# A minibinder against a DUF4286 family protein from Actinomycetes

Target sequence: MTKRRYEILLPAEFNDGRLVMDACPMCVPESLKEVSDTFGAFTFRPDAAVGNWTADGRRYQDRLFALIVDVDDTAEHRAWIAHFKAHLLQRFEQLEIYVTSYPIDVH

Starting binder, 66 residues: RRERREEKRRKAEKLLRKLAKYARKSPNPQARLLFFYVSFIILQLVDRDIDFDEEEFIFAFRAAIQ

Modelled complex:
Amino acid sequence: MTKRRYEILLPAEFNDGRLVMDACPMCVPESLKEVSDTFGAFTFRPDAAVGNWTADGRRYQDRLFALIVDVDDTAEHRAWIAHFKAHLLQRFEQLEIYVTSYPIDVH
Amino acid sequence: RRERREEKRRKAEKLLRKLAKYARKSPNPQARLLFFYVSFIILQLVDRDIDFDEEEFIFAFRAAIQ
């Protein structure tokens, strides 16, 4: 009955600077397929965010894709998302992937 | 039949590498979105063991992102 929106930010680049779409063209579509196979729907925004941060006096700019899925708020789905995040960490070679969620009302 | 699906998957990856290059070089602001949408479709074809023509996809994709 209650729906929950999950927002998953995927990097456009690997940590070494290679573009994901060039170095691993299957990485994003496989992630979309996993969500689609499980829940039947998703929203994907390939220009959703640009992150900026400074380290050692240098400016860095990250591009992020947003994968959004709205599902029934169940323990089973929360467990699935946690498992999916683990897959994404491996696939995108990341130490962290930003996953947030919140309850929503769908009208 | 597992081996056939793996060959079709390798064919799909080769095709996607070509499409990614066209999308990256395109001045069309929708090219990246279209690449991801088409790449999702191609994976659905592989999953369903449906044959596809690489040259037809390349031609249609390039026309769409002109």
């Amino acid at each position: 009955m209650t729906k929950r929106r999950y927002e998953i930010l995927l990097p456009a680049e690997f940590n070494d600077g290679r573009l994901v779409m060039d170095a691993c063209p299957m990485c994003v579509p496989e992630s979309l397929k996993e969500v689609s196979d499980t829940f039947g729907a998703f929203t994907f925004r390939p220009d959703a965010a640009v992150g900026n941060w400074t380290a050692d006096g240098r400016r860095y700019q990250d591009r992020l894709f947003a994968l959004i899925v709205d599902v029934d708020d169940t323990a089973e789905h929360r467990a699935w998302i946690a498992h999916f995040k683990a897959h994404l960490l491996q696939r995108f070679e990341q130490l962290e992937i930003y996953v947030t969620s919140y309850p929503i009302d769908v009208h | 039949r597992r081996e056939r699906r793996e060959e079709k998957r390798r064919k799909a990856e080769k095709l996607l590498r070509k499409l990614a290059k066209y999308a990256r070089k395109s001045p069309n602001p929708q090219a990246r979105l279209l690449f991801f949408y088409v790449s999702f479709i191609i994976l659905q074809l592989v999953d369903r063991d449906i044959d596809f023509d690489e040259e037809e996809f390349i031609f249609a994709f390039r026309a769409a992102i002109q």

All structures here are computed, and every effect on binding is a prediction from the modelled interface rather than a measurement.

## The target-facing sides of the two binder helices

The F36Y variant is predicted to bind on par with the starting design, which is the incumbent. Binder Phe36, in helix 2, lies against a nonpolar patch formed by target Val28, Phe44, Pro46 and Phe65. Tyrosine keeps these neighbours and also reaches target Met21. The ring appears to do the work, with the hydroxyl tolerated but adding nothing evident, and Phe36 stays.

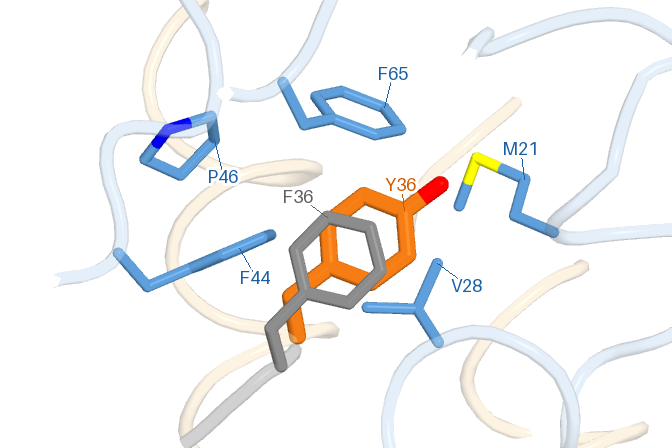
F36Y is shown with target Met21, Val28, Phe44, Pro46 and Phe65, with the old side chain gray, the new one orange and the target's residues blue. These views use one predicted model apiece and draw its polar contacts as dashes; the text goes by what most predictions agree on, which may be fewer bonds.

R17E is predicted to lower affinity. Binder Arg17, in helix 1, hydrogen-bonds to the backbone of target Asp22 and rests on target Pro25. Glutamate cannot donate that bond and only grazes Pro25, while binder Arg9 and Leu16 lose their contacts with target Met26 and Pro25, respectively. The long donor side chain probably helps hold this stretch of helix in place, and it is retained.

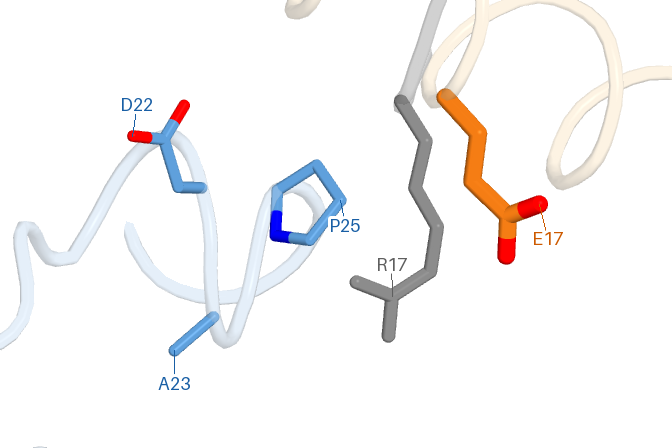
R17E is shown with target Asp22, Ala23 and Pro25.

If L16W and R17I are made together, the binder is expected to bind far worse. In the incumbent, binder Leu16 covers target Pro25 and Met26 next to the Arg17 hydrogen bond. The double mutant cannot be placed reliably on the target, so its contacts are unknown. Tryptophan may crowd the site and isoleucine has no side-chain donor, but their effects cannot be separated. Neither is kept.

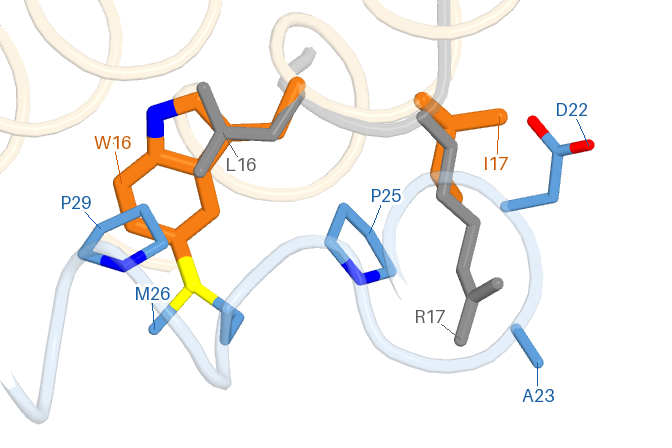
L16W and R17I are shown with target Asp22, Ala23, Pro25, Met26 and Pro29.

Following L43M, computed affinity stays about level with the incumbent's. Binder Leu43, in helix 2, touches target Met26, Pro29 and Glu30. The more flexible methionine keeps Met26 and Pro29 and trades Glu30 for Lys33. This looks like an even exchange between nonpolar side chains of similar size, and the incumbent stands.

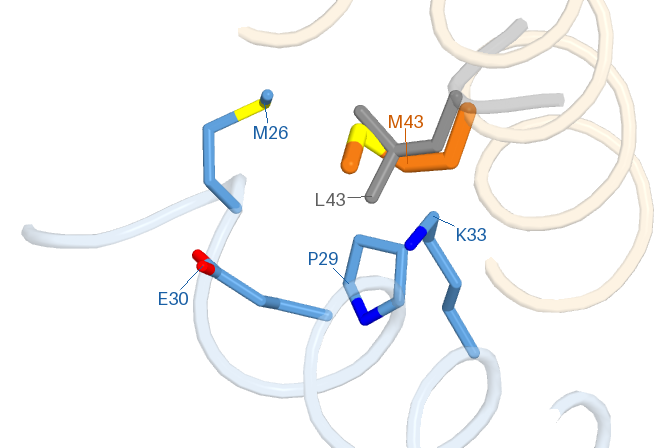
L43M is shown with target Met26, Pro29, Glu30 and Lys33.

By the prediction, A20L is a large loss for binding. Binder Ala20, in helix 1, sets its methyl group against target Met21. With leucine there, no dependable bound arrangement emerges. A plausible reading is that the helix runs too close to the target here to take a larger side chain comfortably, so alanine remains.

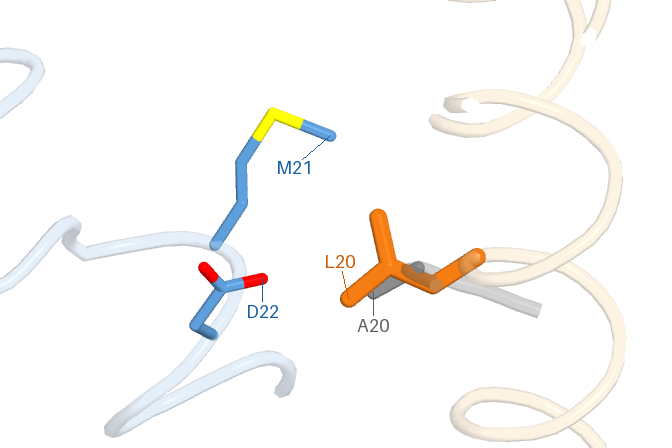
A20L is shown with target Met21 and Asp22.

With E13Y, predicted affinity worsens. Binder Glu13, in helix 1, lies against target Met26. An aromatic ring is often a good partner for methionine, but the model is unsure how this candidate sits on the target. No contacts are available to explain the decline, and the mutation is dropped.

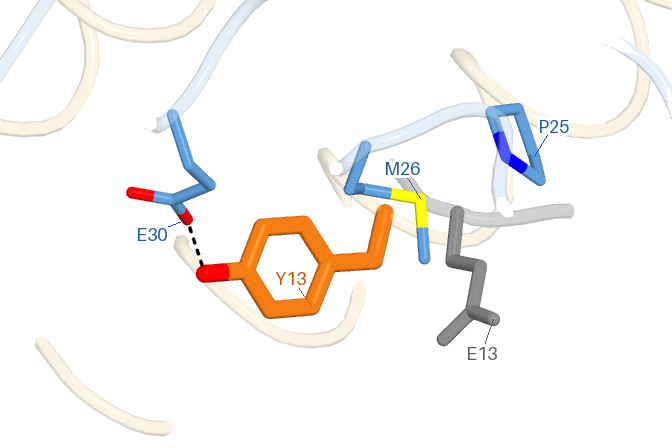
E13Y is shown with target Pro25, Met26 and Glu30.

## Around target Met21, Met26 and Phe65

The R32L variant is predicted to bind more strongly than the incumbent. Binder Arg32, in helix 2, touches target Met21 but brings its positive charge close to target Arg63. Leucine keeps Met21, removes the pairing of like charges and reaches target Pro46 and Phe65. Relief of repulsion and a better match to the nonpolar surface probably both contribute. This candidate becomes the incumbent.

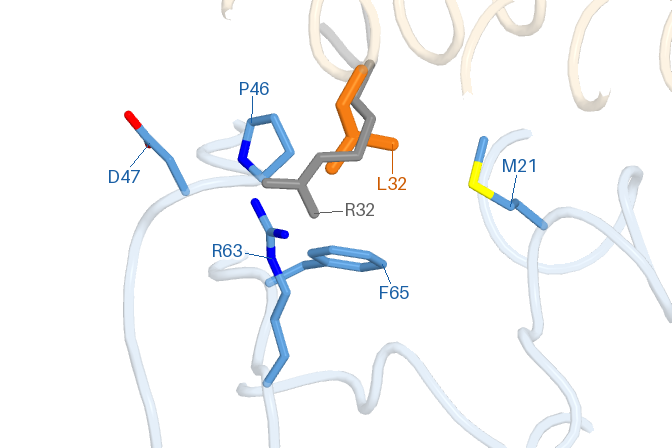
R32L is shown with target Met21, Pro46, Asp47, Arg63 and Phe65.

E13W lowers affinity in the model. Where binder Glu13 touches target Met26, tryptophan spreads over both Met26 and Pro25, but binder Arg17 loses its hydrogen bond to the target Asp22 backbone. The added surface may come at the expense of that neighbouring bond. As with tyrosine, a large ring suits this position poorly, and Glu13 stays.

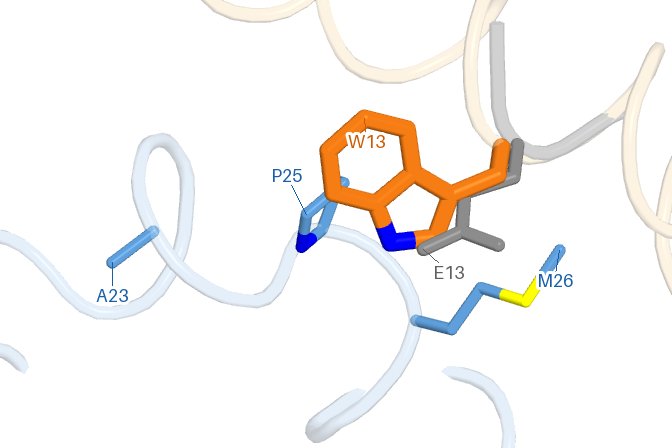
E13W is shown with target Ala23, Pro25 and Met26.

If F36I is made, the binder is predicted to bind worse. Isoleucine keeps target Val28 and Phe44 but falls short of Pro46 and Phe65, which the phenyl ring reaches. Binder Phe35 gains a contact with target Pro25, evidently without making up the difference. Hydrophobicity alone seems insufficient at position 36, and the incumbent holds.

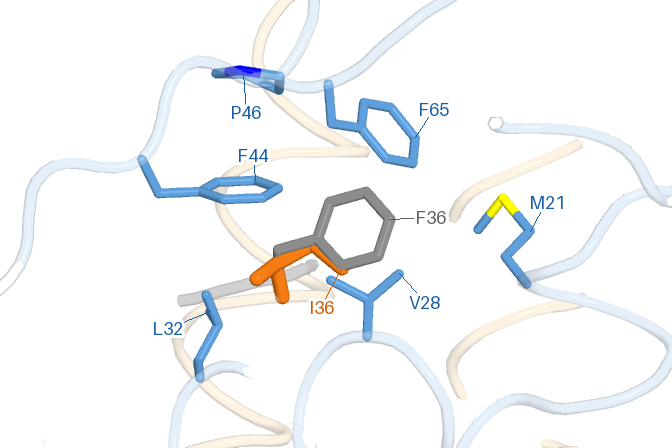
F36I is shown with target Met21, Val28, Leu32, Phe44, Pro46 and Phe65.

Following F36L, computed affinity falls far below the incumbent's. Leucine touches target Val28, Pro29 and Phe44, again missing Pro46 and Phe65, and binder Phe40 loses contact with target Phe42. That further loss may explain why leucine fares worse than isoleucine. Taken with tyrosine, these candidates suggest that the patch needs the reach and flat face of an aromatic ring, so Phe36 is kept.

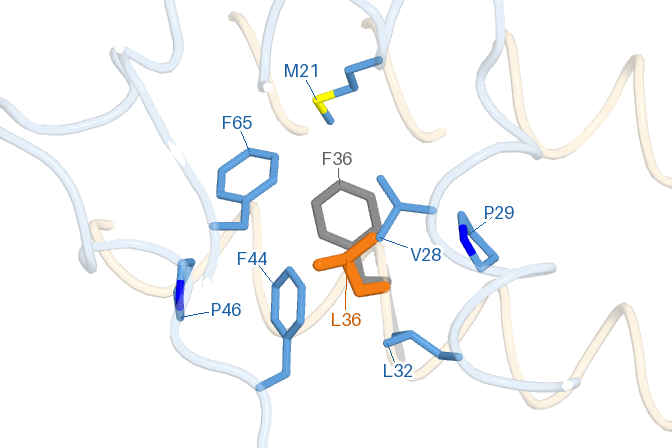
F36L is shown with target Met21, Val28, Pro29, Leu32, Phe44, Pro46 and Phe65.

On the computed evidence, A23W is a large loss for binding. Binder Ala23, in helix 1, only brushes target Met21. Tryptophan makes fuller contact with it, and binder Phe36 gains target Met21 and Pro29. These added contacts do not explain the outcome, although strain from fitting so large a ring is possible. The mutation is discarded.

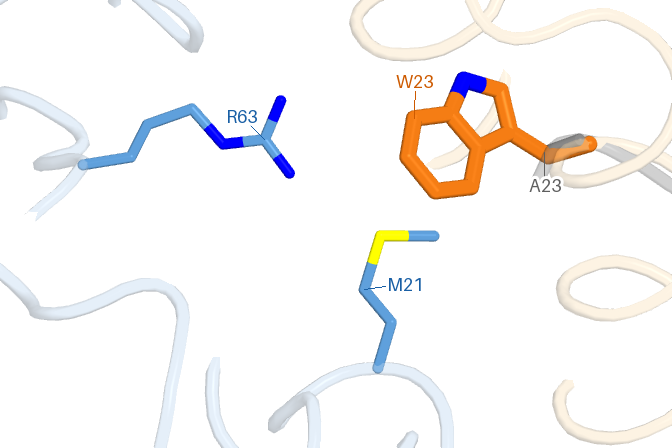
A23W is shown with target Met21 and Arg63.

With L32P, modelled affinity worsens. Binder Leu32 engages target Met21, Pro46 and Phe65, whereas proline leaves them and just skims target Arg63. Binder Phe36 also loses target Pro46 and binder Arg9 loses target Met26, despite new contacts from binder Ala23 and Phe35. Proline is uncharged too, so the result suggests that leucine's nonpolar reach or its ease in a helix matters beyond the removal of charge. Leu32 remains.

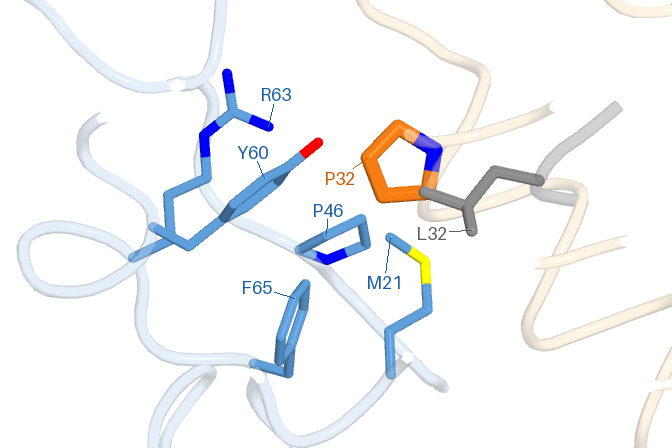
L32P is shown with target Met21, Pro46, Tyr60, Arg63 and Phe65.

## Beside target Asp22 and the charged rim

The variant carrying A20H and I41G is expected to bind more weakly than the incumbent. Histidine keeps the contact of binder Ala20 with target Met21 and adds a hydrogen bond to target Asp22. However, binder Arg24 no longer lies closely against Asp22, and binder Leu32 loses target Phe65. Position 41 has no persistent target contact with either residue, but glycine could destabilize helix 2. Either mutation may be responsible, and both are dropped.

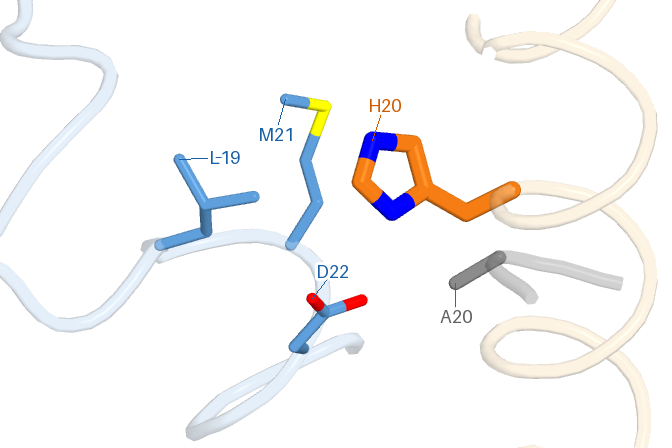
A20H is shown with target Leu19, Met21 and Asp22.

A20L, now on the incumbent that carries Leu32, again lowers predicted affinity sharply. This time the complex can be read, and leucine touches target Met21 as alanine does. Binder Glu13 and Phe36 gain contacts, but binder Arg24, Leu32 and Phe35 lose close packing with target Asp22, Phe65 and Met21, respectively. Bulk at position 20 appears to displace its neighbours, in keeping with the histidine candidate, and Ala20 stays.

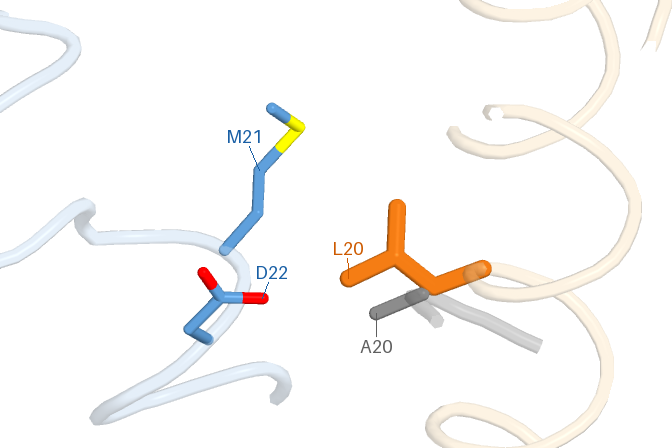
A20L is shown with target Met21 and Asp22.

If R1N and R9H are made, the binder is expected to bind about equally well. Position 1, in the binder's terminal loop, has no lasting target contact before or after. Binder Arg9, in helix 1, touches target Met26 and forms a salt bridge with target Glu30. Histidine keeps Met26 and hydrogen-bonds to Glu30, suggesting that a polar partner can stand in for a full charge here. The incumbent is unchanged.

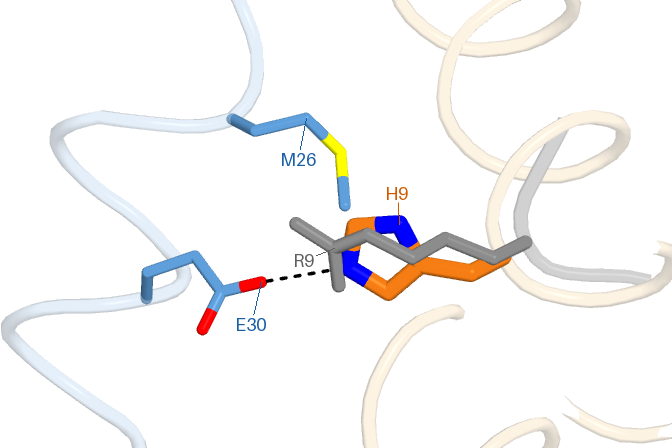
R9H is shown with target Met26 and Glu30.

Following R17K and D47P, computed affinity decreases. Lysine keeps the contact of binder Arg17 with target Pro25 but not its hydrogen bond to the Asp22 backbone. In helix 2, proline still touches target Lys33 but gives up the salt bridge that binder Asp47 makes with it, while also removing a like charge near target Asp37. Binder Arg24 and Leu32 lose some packing as well. Either lost polar bond, or proline's disturbance of the helix, could account for the result, and neither mutation is kept.

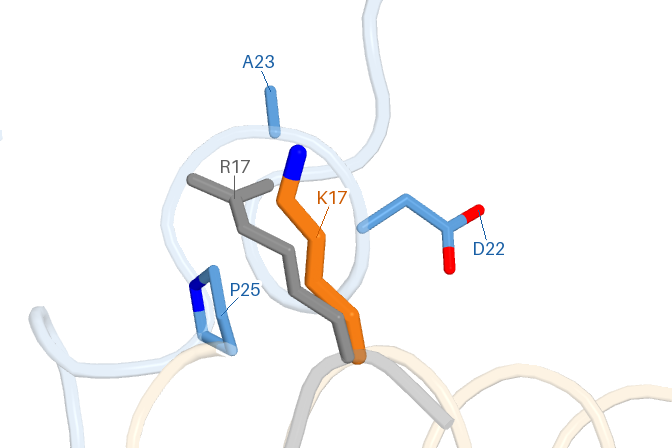
R17K is shown with target Asp22, Ala23 and Pro25.

## Helix 2 along target Pro29 and Pro46

By the prediction, L43A is a gain for binding. Alanine keeps target Pro29 but gives up leucine's contacts with Met26 and Glu30. Binder Glu13 gains target Pro25, while binder Arg24 and Leu32 lose close packing with target Asp22 and Phe65. The contacts alone do not explain the improvement. Since the similarly sized methionine makes little difference here, a smaller side chain may let the helices settle more comfortably. This candidate becomes the incumbent.

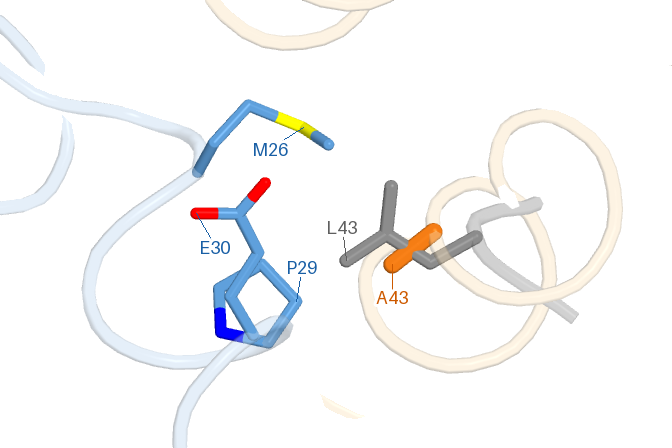
L43A is shown with target Met26, Pro29 and Glu30.

With L33S and F35Y together, predicted affinity improves. Both lie in helix 2. Binder Leu33 rests on target Pro46, which serine only grazes, and tyrosine preserves the contact of binder Phe35 with target Met21. Greater polarity may suit the edge of the nonpolar patch, but no new contact explains the gain, and neither mutation can be credited alone. Both are carried forward.

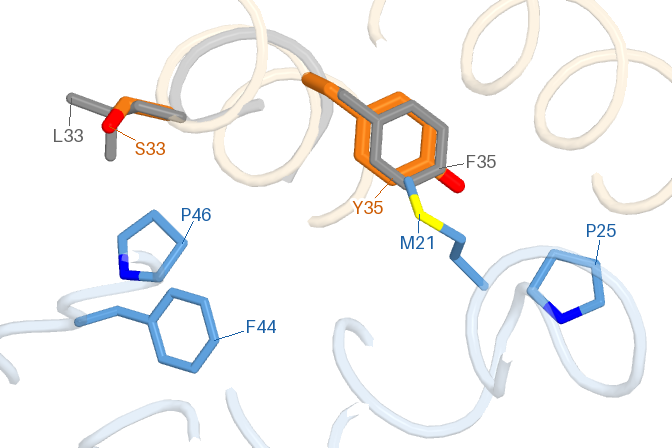
F35Y and L33S are shown with target Met21, Pro25, Phe44 and Pro46.

## What the target asks of a binder

The best design carries R32L, L33S, F35Y and L43A. It is predicted to bind far better than the starting design, with a confidently modelled interface.

Final binder sequence: RRERREEKRRKAEKLLRKLAKYARKSPNPQALSLYFYVSFIIAQLVDRDIDFDEEEFIFAFRAAIQ

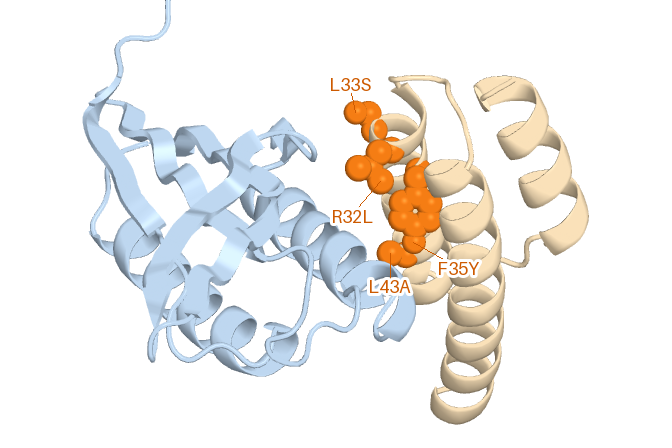
The whole final complex is shown with the target pale blue, the binder pale orange and the side chains that differ from the start as orange spheres.

The predictions favor a nonpolar centre on binder helix 2. Position 36 prefers phenylalanine or tyrosine, spanning target Val28, Phe44, Pro46 and Phe65. Position 32 favors leucine against target Met21 and Pro46, and position 43 a small alanine facing target Pro29. Ser33 and Tyr35 are favored as a pair. Binder Phe40 covers target Leu32, Lys33, Ser36 and Phe42, though no candidate tests it.

On helix 1, the predictions favor alanine at positions 20 and 23 beside target Met21, and arginine at 17 to bond with the target Asp22 backbone. Position 9 appears to accept arginine or histidine opposite target Glu30. Salt bridges from binder Arg24 to target Asp22 and from binder Asp47 to target Lys33 persist in the best design, although neither is tested alone.

The predictions disfavor a positive charge at binder position 32 near target Arg63, proline at that same position, aliphatic replacements for Phe36, glutamate at 17, and bulky side chains at 13, 20 or 23. Across these candidates, a side chain that fits without disturbing its neighbours appears to matter more than one that simply touches more of the target.